# Substitutions in a minibinder against a Bacillales YaeF/YiiX amidase

Target sequence: MVVESNKYQNIRDQIKNGDFLICSGNGPMSELIKKVTNSPYSHVAFIMWFHDRLMVLESVETIGVRMVPLSSYVQNYNNTNKPYDGDVFIGRHNTLSHLLLSQNTEKTTTLRIMQRALDLLGKKYGTKDLAKIALRLTVGLGRREDDDEYICSEYVAECLSPGGISFTNIGGFIVPKHIAEDPMVNVWSRISVR

Starting binder, 79 residues: MDFSDDYFDIDRFFLEYVLGEDYDDDDYDDNDNFILYRGKDGKLKATYTTSDGKSRTQTLTSKQFKDFYSYWERNERDR

Here is the predicted structure of the unmutated complex.
């Protein structure tokens, strides 16, 4: 991906509600996701402003659905006093950004997205879905079922459904590639950890 | 704790309302971190870590979580 790298402090004020966090991690689960999906992308989340803080809403391995400051990806990921181990990018969905910036009935849509995102806090990560995705891609078996567990991309898609945004899927599964490479998604910055 | 202010401050919410600590806007530090998550016991938790590495964890009550959402919602409606 050929995207300009910027320091977080220089771009944070350009980030808007609903922008995507798109990651290529170096850990074992990240490598599994990249191999299974034949893609450089291992993680997606979305970002919302909470007054003076940008917050990442995400489903992550082991922990499940959580909320953390975007600054933690840069400075202190998972309280390790180190940045996230991997590449971090910011993306923007054209249709969603117009929807979330409206001052009229679209405030109601923004509130519904956030309500869904917060209602799902604490849900488990969709580890079983990864196995089903692998089966789907190899032998055509495996189908997404509503099991109240979410891999990262499924959480994002579920939260954005009130906005009428849909993504490519296979067998009902949405993987990070489907969001990161969506024609309406523009990856506009890589975050430098320096 | 009075959350009738015009602005939502997520650090104040967690430090003062959830953790019972004193909050001062002038003490804000970019290295301060917090995580809202589900613990292994299945309960919703907030962990706040200051730049000196000290961490504090509290289980959120249903009321605290409802207040968190209501406060954010009010701020978004007024923005």
């Amino acid at each position: 991906m050929v995207v300009e790298s910027n320091k977080y402090q220089n771009i944070r004020d350009q980030i808007k509600n609903g922008d995507f966090l798109i990651c290529s991690g170096n850990g074992p689960m990240s490598e599994l996701i990249k191999k299974v999906t034949n893609s450089p992308y291992s993680h997606v989340a979305f970002i919302m402003w909470f007054h003076d803080r940008l917050m990442v809403l995400e489903s992550v391995e082991t922990i499940g659905v959580r909320m953390v400051p975007l600054s933690s990806y840069v400075q202190n990921y998972n309280n390790t006093n180190k940045p996230y181990d991997g590449d971090v990018f910011i993306g923007r969905h054209n249709t969603l950004s117009h929807l979330l910036l409206s001052q009229n009935t679209e405030k109601t849509t923004t509130l519904r997205i956030m309500q869904r995102a917060l209602d799902l806090l604490g849900k488990k990560y969709g580890t079983k879905d990864l196995a089903k995705i692998a089966l789907r891609l190899t032998v055509g078996l495996g189908r997404r079922e509503d099991d109240d567990e979410y891999i990262c991309s499924e959480y994002v898609a579920e939260c954005l459904s009130p906005g009428g945004i849909s993504f490519t899927n296979i067998g009902g599964f949405i993987v990070p590639k489907h969001i990161a490479e969506d024609p309406m998604v523009n990856v506009w910055s890589r975050i430098s950890v320096r | 704790m009075d959350f009738s202010d015009d602005y939502f401050d997520i650090d104040r919410f967690f430090l003062e309302y959830v953790l019972g600590e004193d909050y001062d806007d002038d003490d804000y530090d970019d290295n301060d971190n917090f995580i809202l998550y589900r613990g292994k016991d299945g309960k919703l938790k907030a962990t706040y870590t200051t730049s000196d590495g000290k961490s504090r964890t509290q289980t959120l009550t249903s009321k605290q979580f409802k207040d968190f959402y209501s406060y954010w919602e009010r701020n978004e409606r007024d923005r």

The target was a permuted papain-like amidase of the C92 family (YaeF/YiiX), or possibly one domain of it. Its site combined hydrophobic strand residues (M48, F50, M55, M67, V68) with a helical face (L111, M114, L118) and the loop residue L121. Charged target residues included R12, R53, R66 and D119.

The starting binder set its first helix against target F50, R53 and M55, paired its first strand with the backbone of target M67, and laid its second helix along the helical face. All structures and binding outcomes here were computed and would need experimental confirmation.

1. I10R was predicted to underperform the starting design, which remained the incumbent. In the binder's first helix, I10 had packed against target F50, R53 and M55, whereas arginine found no stable partner. The salt bridge from binder D11 to target R53 also disappeared. A positive charge probably suited neither the hydrophobic patch nor the arginine beside it.

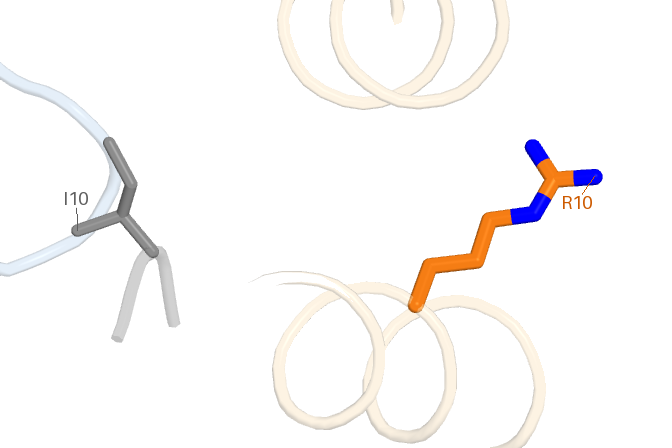
I10R, with the old binder overlaid on the new pose, the old side chain gray and the new orange; no target residue (blue in other views) is near enough to appear. Here and below, any dashes link polar atoms that lie close in one sampled model; a bond that most other predictions lack is treated as absent in the text.

2. The I35V substitution left predicted affinity essentially unchanged and was not kept. On the binder's first strand, valine preserved the packing against target V68 and also touched R66, while binder N33 lost a hydrogen bond to the backbone of target N76. The smaller branched side chain appeared sufficient.

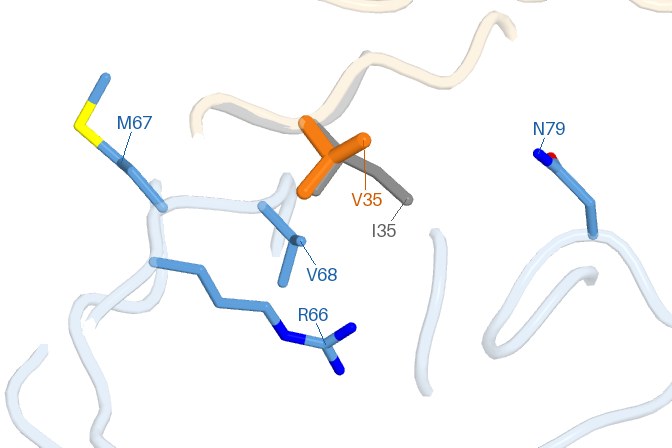
I35V with target R66, M67, V68 and N79.

3. N75D improved predicted binding, and this variant became the incumbent. In the binder's second helix, asparagine had only grazed target H51, and aspartate made no lasting contact. Binder W72 gained packing against target Q115 and binder D32 lost a backbone hydrogen bond to target R53, but these shifts did not clearly explain the gain.

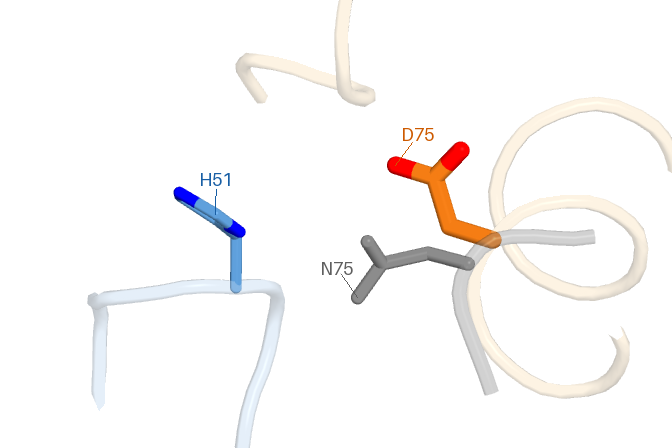
N75D with target H51.

4. Between the incumbent and the L36Y variant, the better predicted binder was the incumbent. Tyrosine retained the first strand's backbone hydrogen bond to target M67, but traded packing against target L121 for M55. Binder F14 also lost contact with target M67, suggesting that the larger ring disturbed its neighbours.

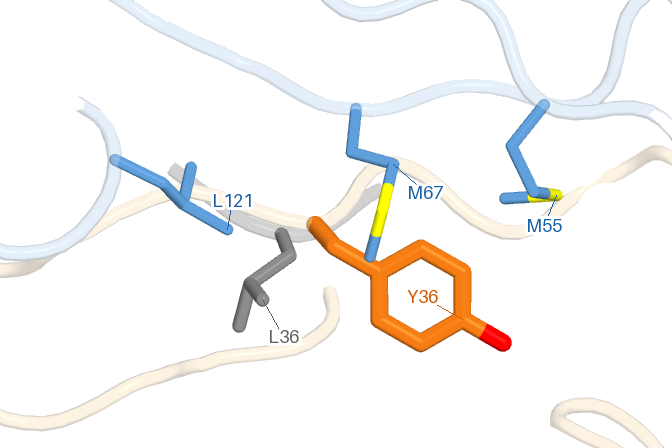
L36Y with target M55, M67 and L121.

5. For predicted binding, D11L was strongly detrimental and was dropped. Leucine removed the first helix's salt bridge to target R53 and formed no steady contact of its own. Neighbouring binder I10 also came away from target R53 and M55, so the charge pair probably helped seat this helix.

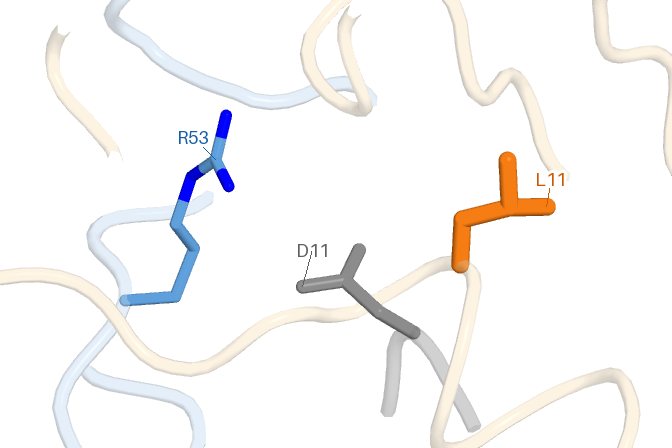
D11L with target R53.

6. I35E/L44M was predicted to outperform the incumbent, and both substitutions were carried forward. Glutamate kept the packing against target V68 and added packing and a salt bridge with R66. On the binder's second strand, methionine reached target G122 as well as L121. Either charge pairing or longer reach could have helped, since neither substitution was tested alone.

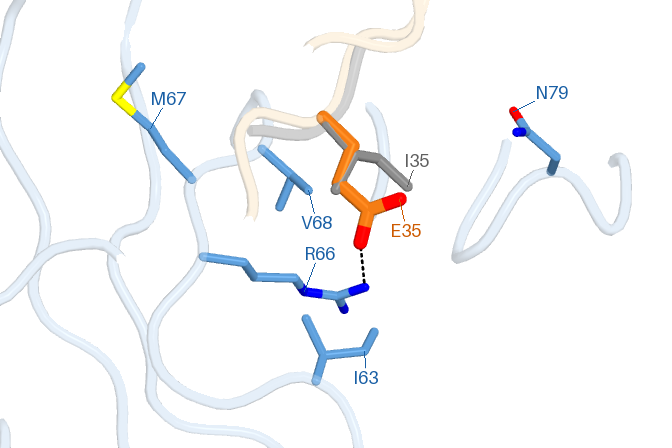
I35E with target I63, R66, M67, V68 and N79.

7. The R38G/Y69R pair scarcely altered modelled affinity, so the incumbent stayed. Glycine removed a first-strand positive charge near target K124, but surrendered a hydrogen bond to the backbone of target G122. In the second helix, arginine turned a hydrogen bond with target D119 into a salt bridge while losing contact with target L118. Gains and losses may have cancelled.

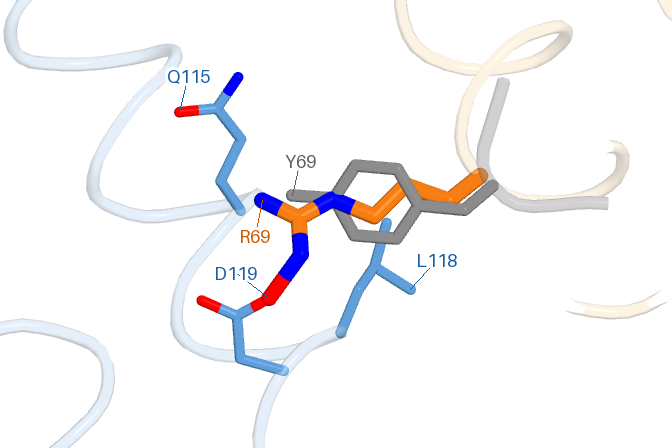
Y69R with target Q115, L118 and D119.

8. E35V/Y69K left expected binding about the same and was not adopted. Valine still packed against target R66 and V68, without the salt bridge. Lysine formed a salt bridge with target D119 and kept contact with L118, though not Q115. One charge pair may have replaced another, or neither contributed much.

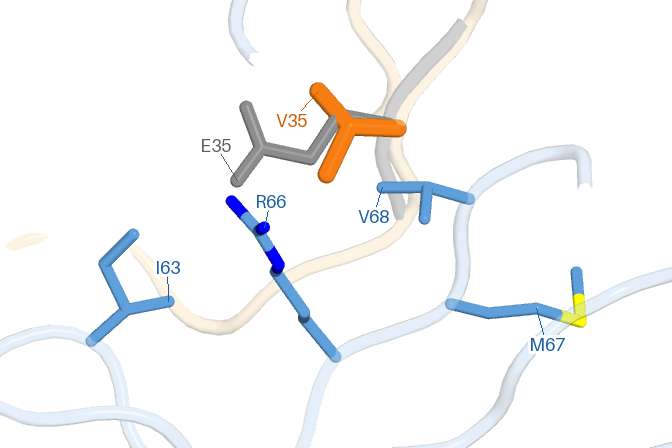
E35V with target I63, R66, M67 and V68.

9. Of the incumbent and F8R/E73K, the predictions favored the incumbent. Binder loop residue F8 had rested on target F50, whereas arginine lay against H51. In the second helix, lysine lost glutamate's hydrogen bond to target Q115, and elsewhere binder Y28 released target R53. Lost aromatic packing was a plausible cause, but could not be separated from the polar losses.

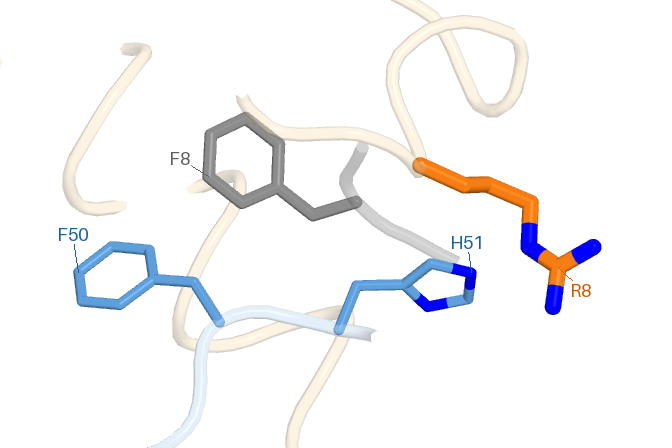
F8R with target F50 and H51.

10. E35F/L36D was severely detrimental to computed binding and was discarded. The binder could not be placed reliably, so its new contacts were unknown. Phenylalanine could not preserve the salt bridge to target R66, and aspartate put a charge where leucine had packed against target M67. Either might have unsettled the first strand.

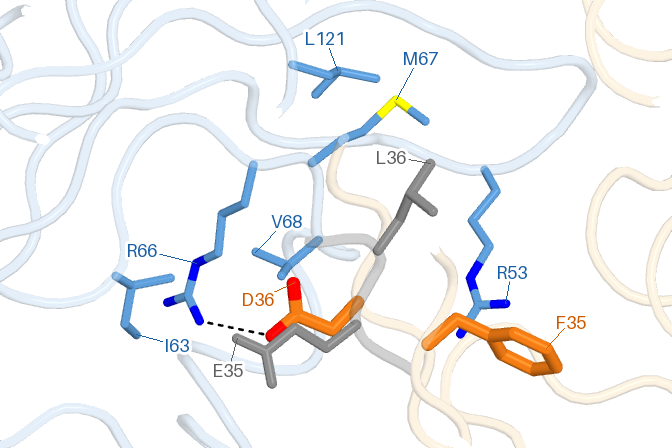
E35F/L36D with target R53, I63, R66, M67, V68 and L121.

11. D25P/F34I outperformed the incumbent in the predictions and replaced it. Binder loop position 25 had no persistent target contact before or after. On the first strand, phenylalanine had touched target M55, M67 and P69, whereas isoleucine packed against R53. Binder Y28 gained a hydrogen bond to the backbone of target D52, and binder D30 a salt bridge to target R12, although some contacts elsewhere were lost. Proline's rigidity or isoleucine's smaller size may have repositioned the intervening loop.

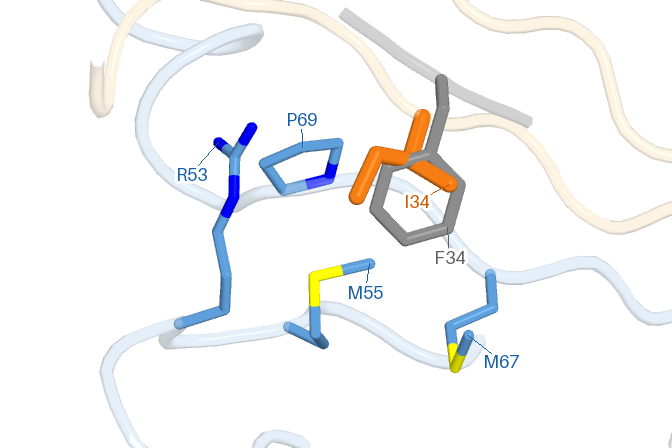
F34I with target R53, M55, M67 and P69.

12. The W72Y/E76I substitutions made little difference to predicted affinity and were not retained. In the second helix, tyrosine kept tryptophan's contacts with target F50, L111 and M114, but lost M48, Q115 and L118. Isoleucine touched target K107 and L111, where glutamate had touched L111 and M114. The smaller ring may have sufficed, or new packing elsewhere may have compensated.

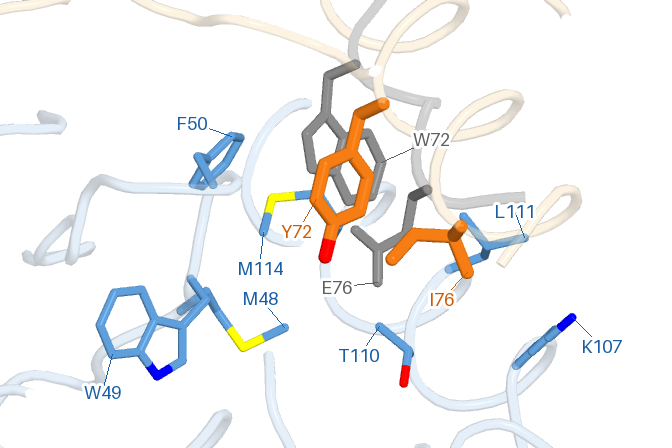
W72Y/E76I with target M48, W49, F50, K107, T110, L111 and M114.

13. F65Y left computed binding largely unaffected, and the incumbent stood. This second-helix phenylalanine had packed against target L121, while tyrosine only brushed L118 and L121. Binder R38 regained its hydrogen bond to the backbone of target G122, perhaps offsetting the looser fit.

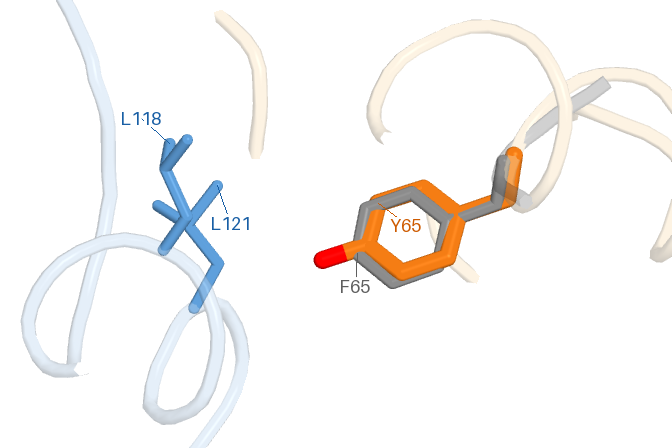
F65Y with target L118 and L121.

14. Between Y69K alone and the incumbent, neither was predicted to bind better, so tyrosine stayed. Lysine again kept contact with target L118, lost Q115, and replaced the hydrogen bond to D119 with a salt bridge. Its aliphatic stem and charged tip apparently served as well as the ring and hydroxyl. This also hinted that E35V had cost little in variant 8, though the background differed.

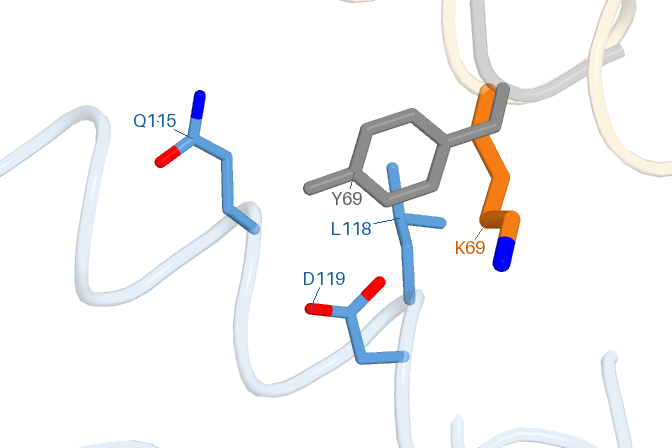
Y69K with target Q115, L118 and D119.

15. As far as predicted binding went, F3Y was neutral and was set aside. Neither ring at this loop position near the binder's N terminus engaged the target consistently, so the added hydroxyl presumably had nothing to contribute.

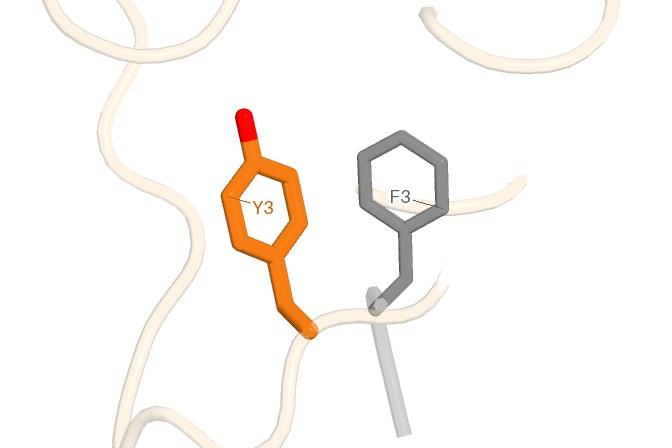
F3Y, with no target residue near enough to appear.

16. N31S roughly matched the incumbent in modelled binding and was not carried forward. The binder's loop asparagine had packed against and hydrogen-bonded to target Q75, which the shorter serine hardly reached. That interaction appeared dispensable.

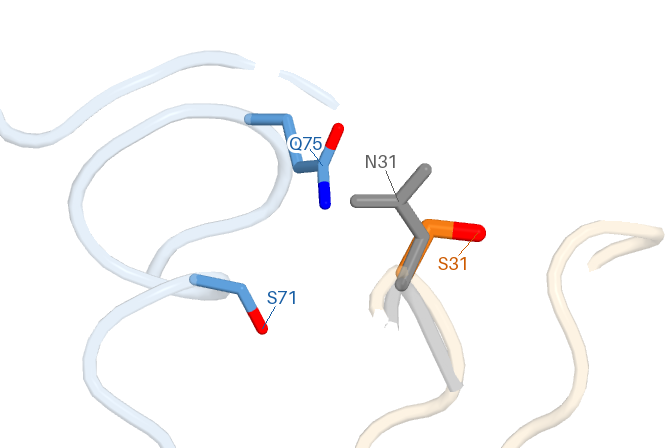
N31S with target S71 and Q75.

17. The F65M substitution did not appreciably change expected affinity, and the incumbent remained. Methionine lost phenylalanine's contact with target L121, while binder F14 gained packing against target M67. Together with F65Y, this suggested that close target contact at binder position 65 was not essential.

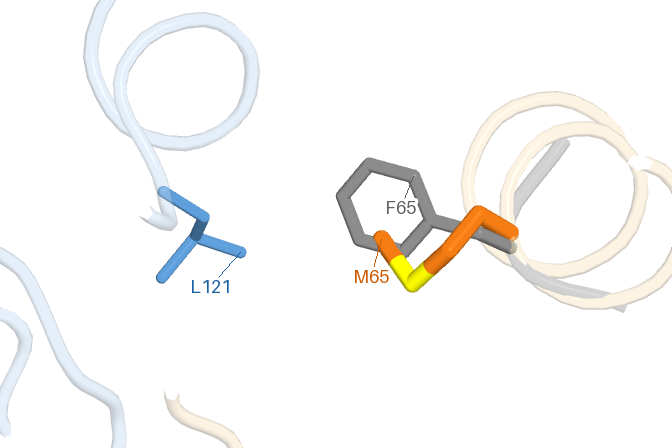
F65M with target L121.

The best design was variant 11, carrying D25P/F34I/I35E/L44M/N75D. It was predicted to bind far better than the starting design, with a confidently modelled interface.

Final sequence: MDFSDDYFDIDRFFLEYVLGEDYDPDDYDDNDNIELYRGKDGKMKATYTTSDGKSRTQTLTSKQFKDFYSYWERDERDR

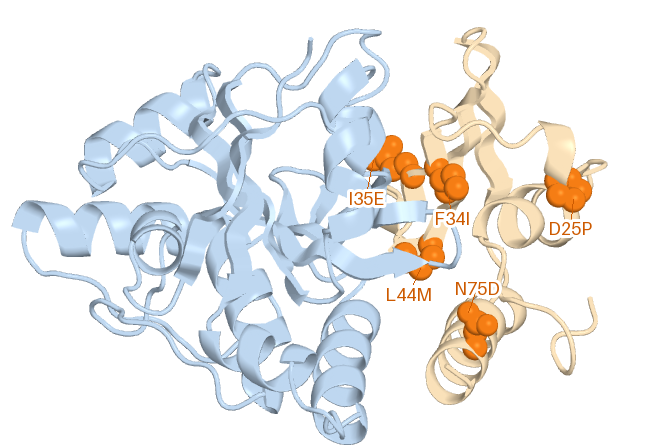
The final complex, with the target pale blue, the binder pale orange and side chains that differ from the start shown as orange spheres.

The predictions favored a binder that covered the target's hydrophobic strand surface and paired an acid with target R53. The clearest preferences were a hydrophobic side chain at binder position 10, a carboxylate at 11, and leucine over tyrosine at 36, where the backbone paired with target M67. Aspartate at binder position 75 helped for unclear reasons, while I35E/L44M and D25P/F34I were supported only as pairs.

Binder F8, F68 and W72 supplied aromatic packing around target F50, with tyrosine tolerated at 72 alongside E76I. Binder position 69 accepted tyrosine or a long basic side chain reaching target D119, and positions 3, 31 and 65 tolerated the substitutions tried. The predictions argued against arginine at binder position 10, leucine in place of the acid at 11, a bulky ring at 36, and the combinations F8R/E73K and E35F/L36D.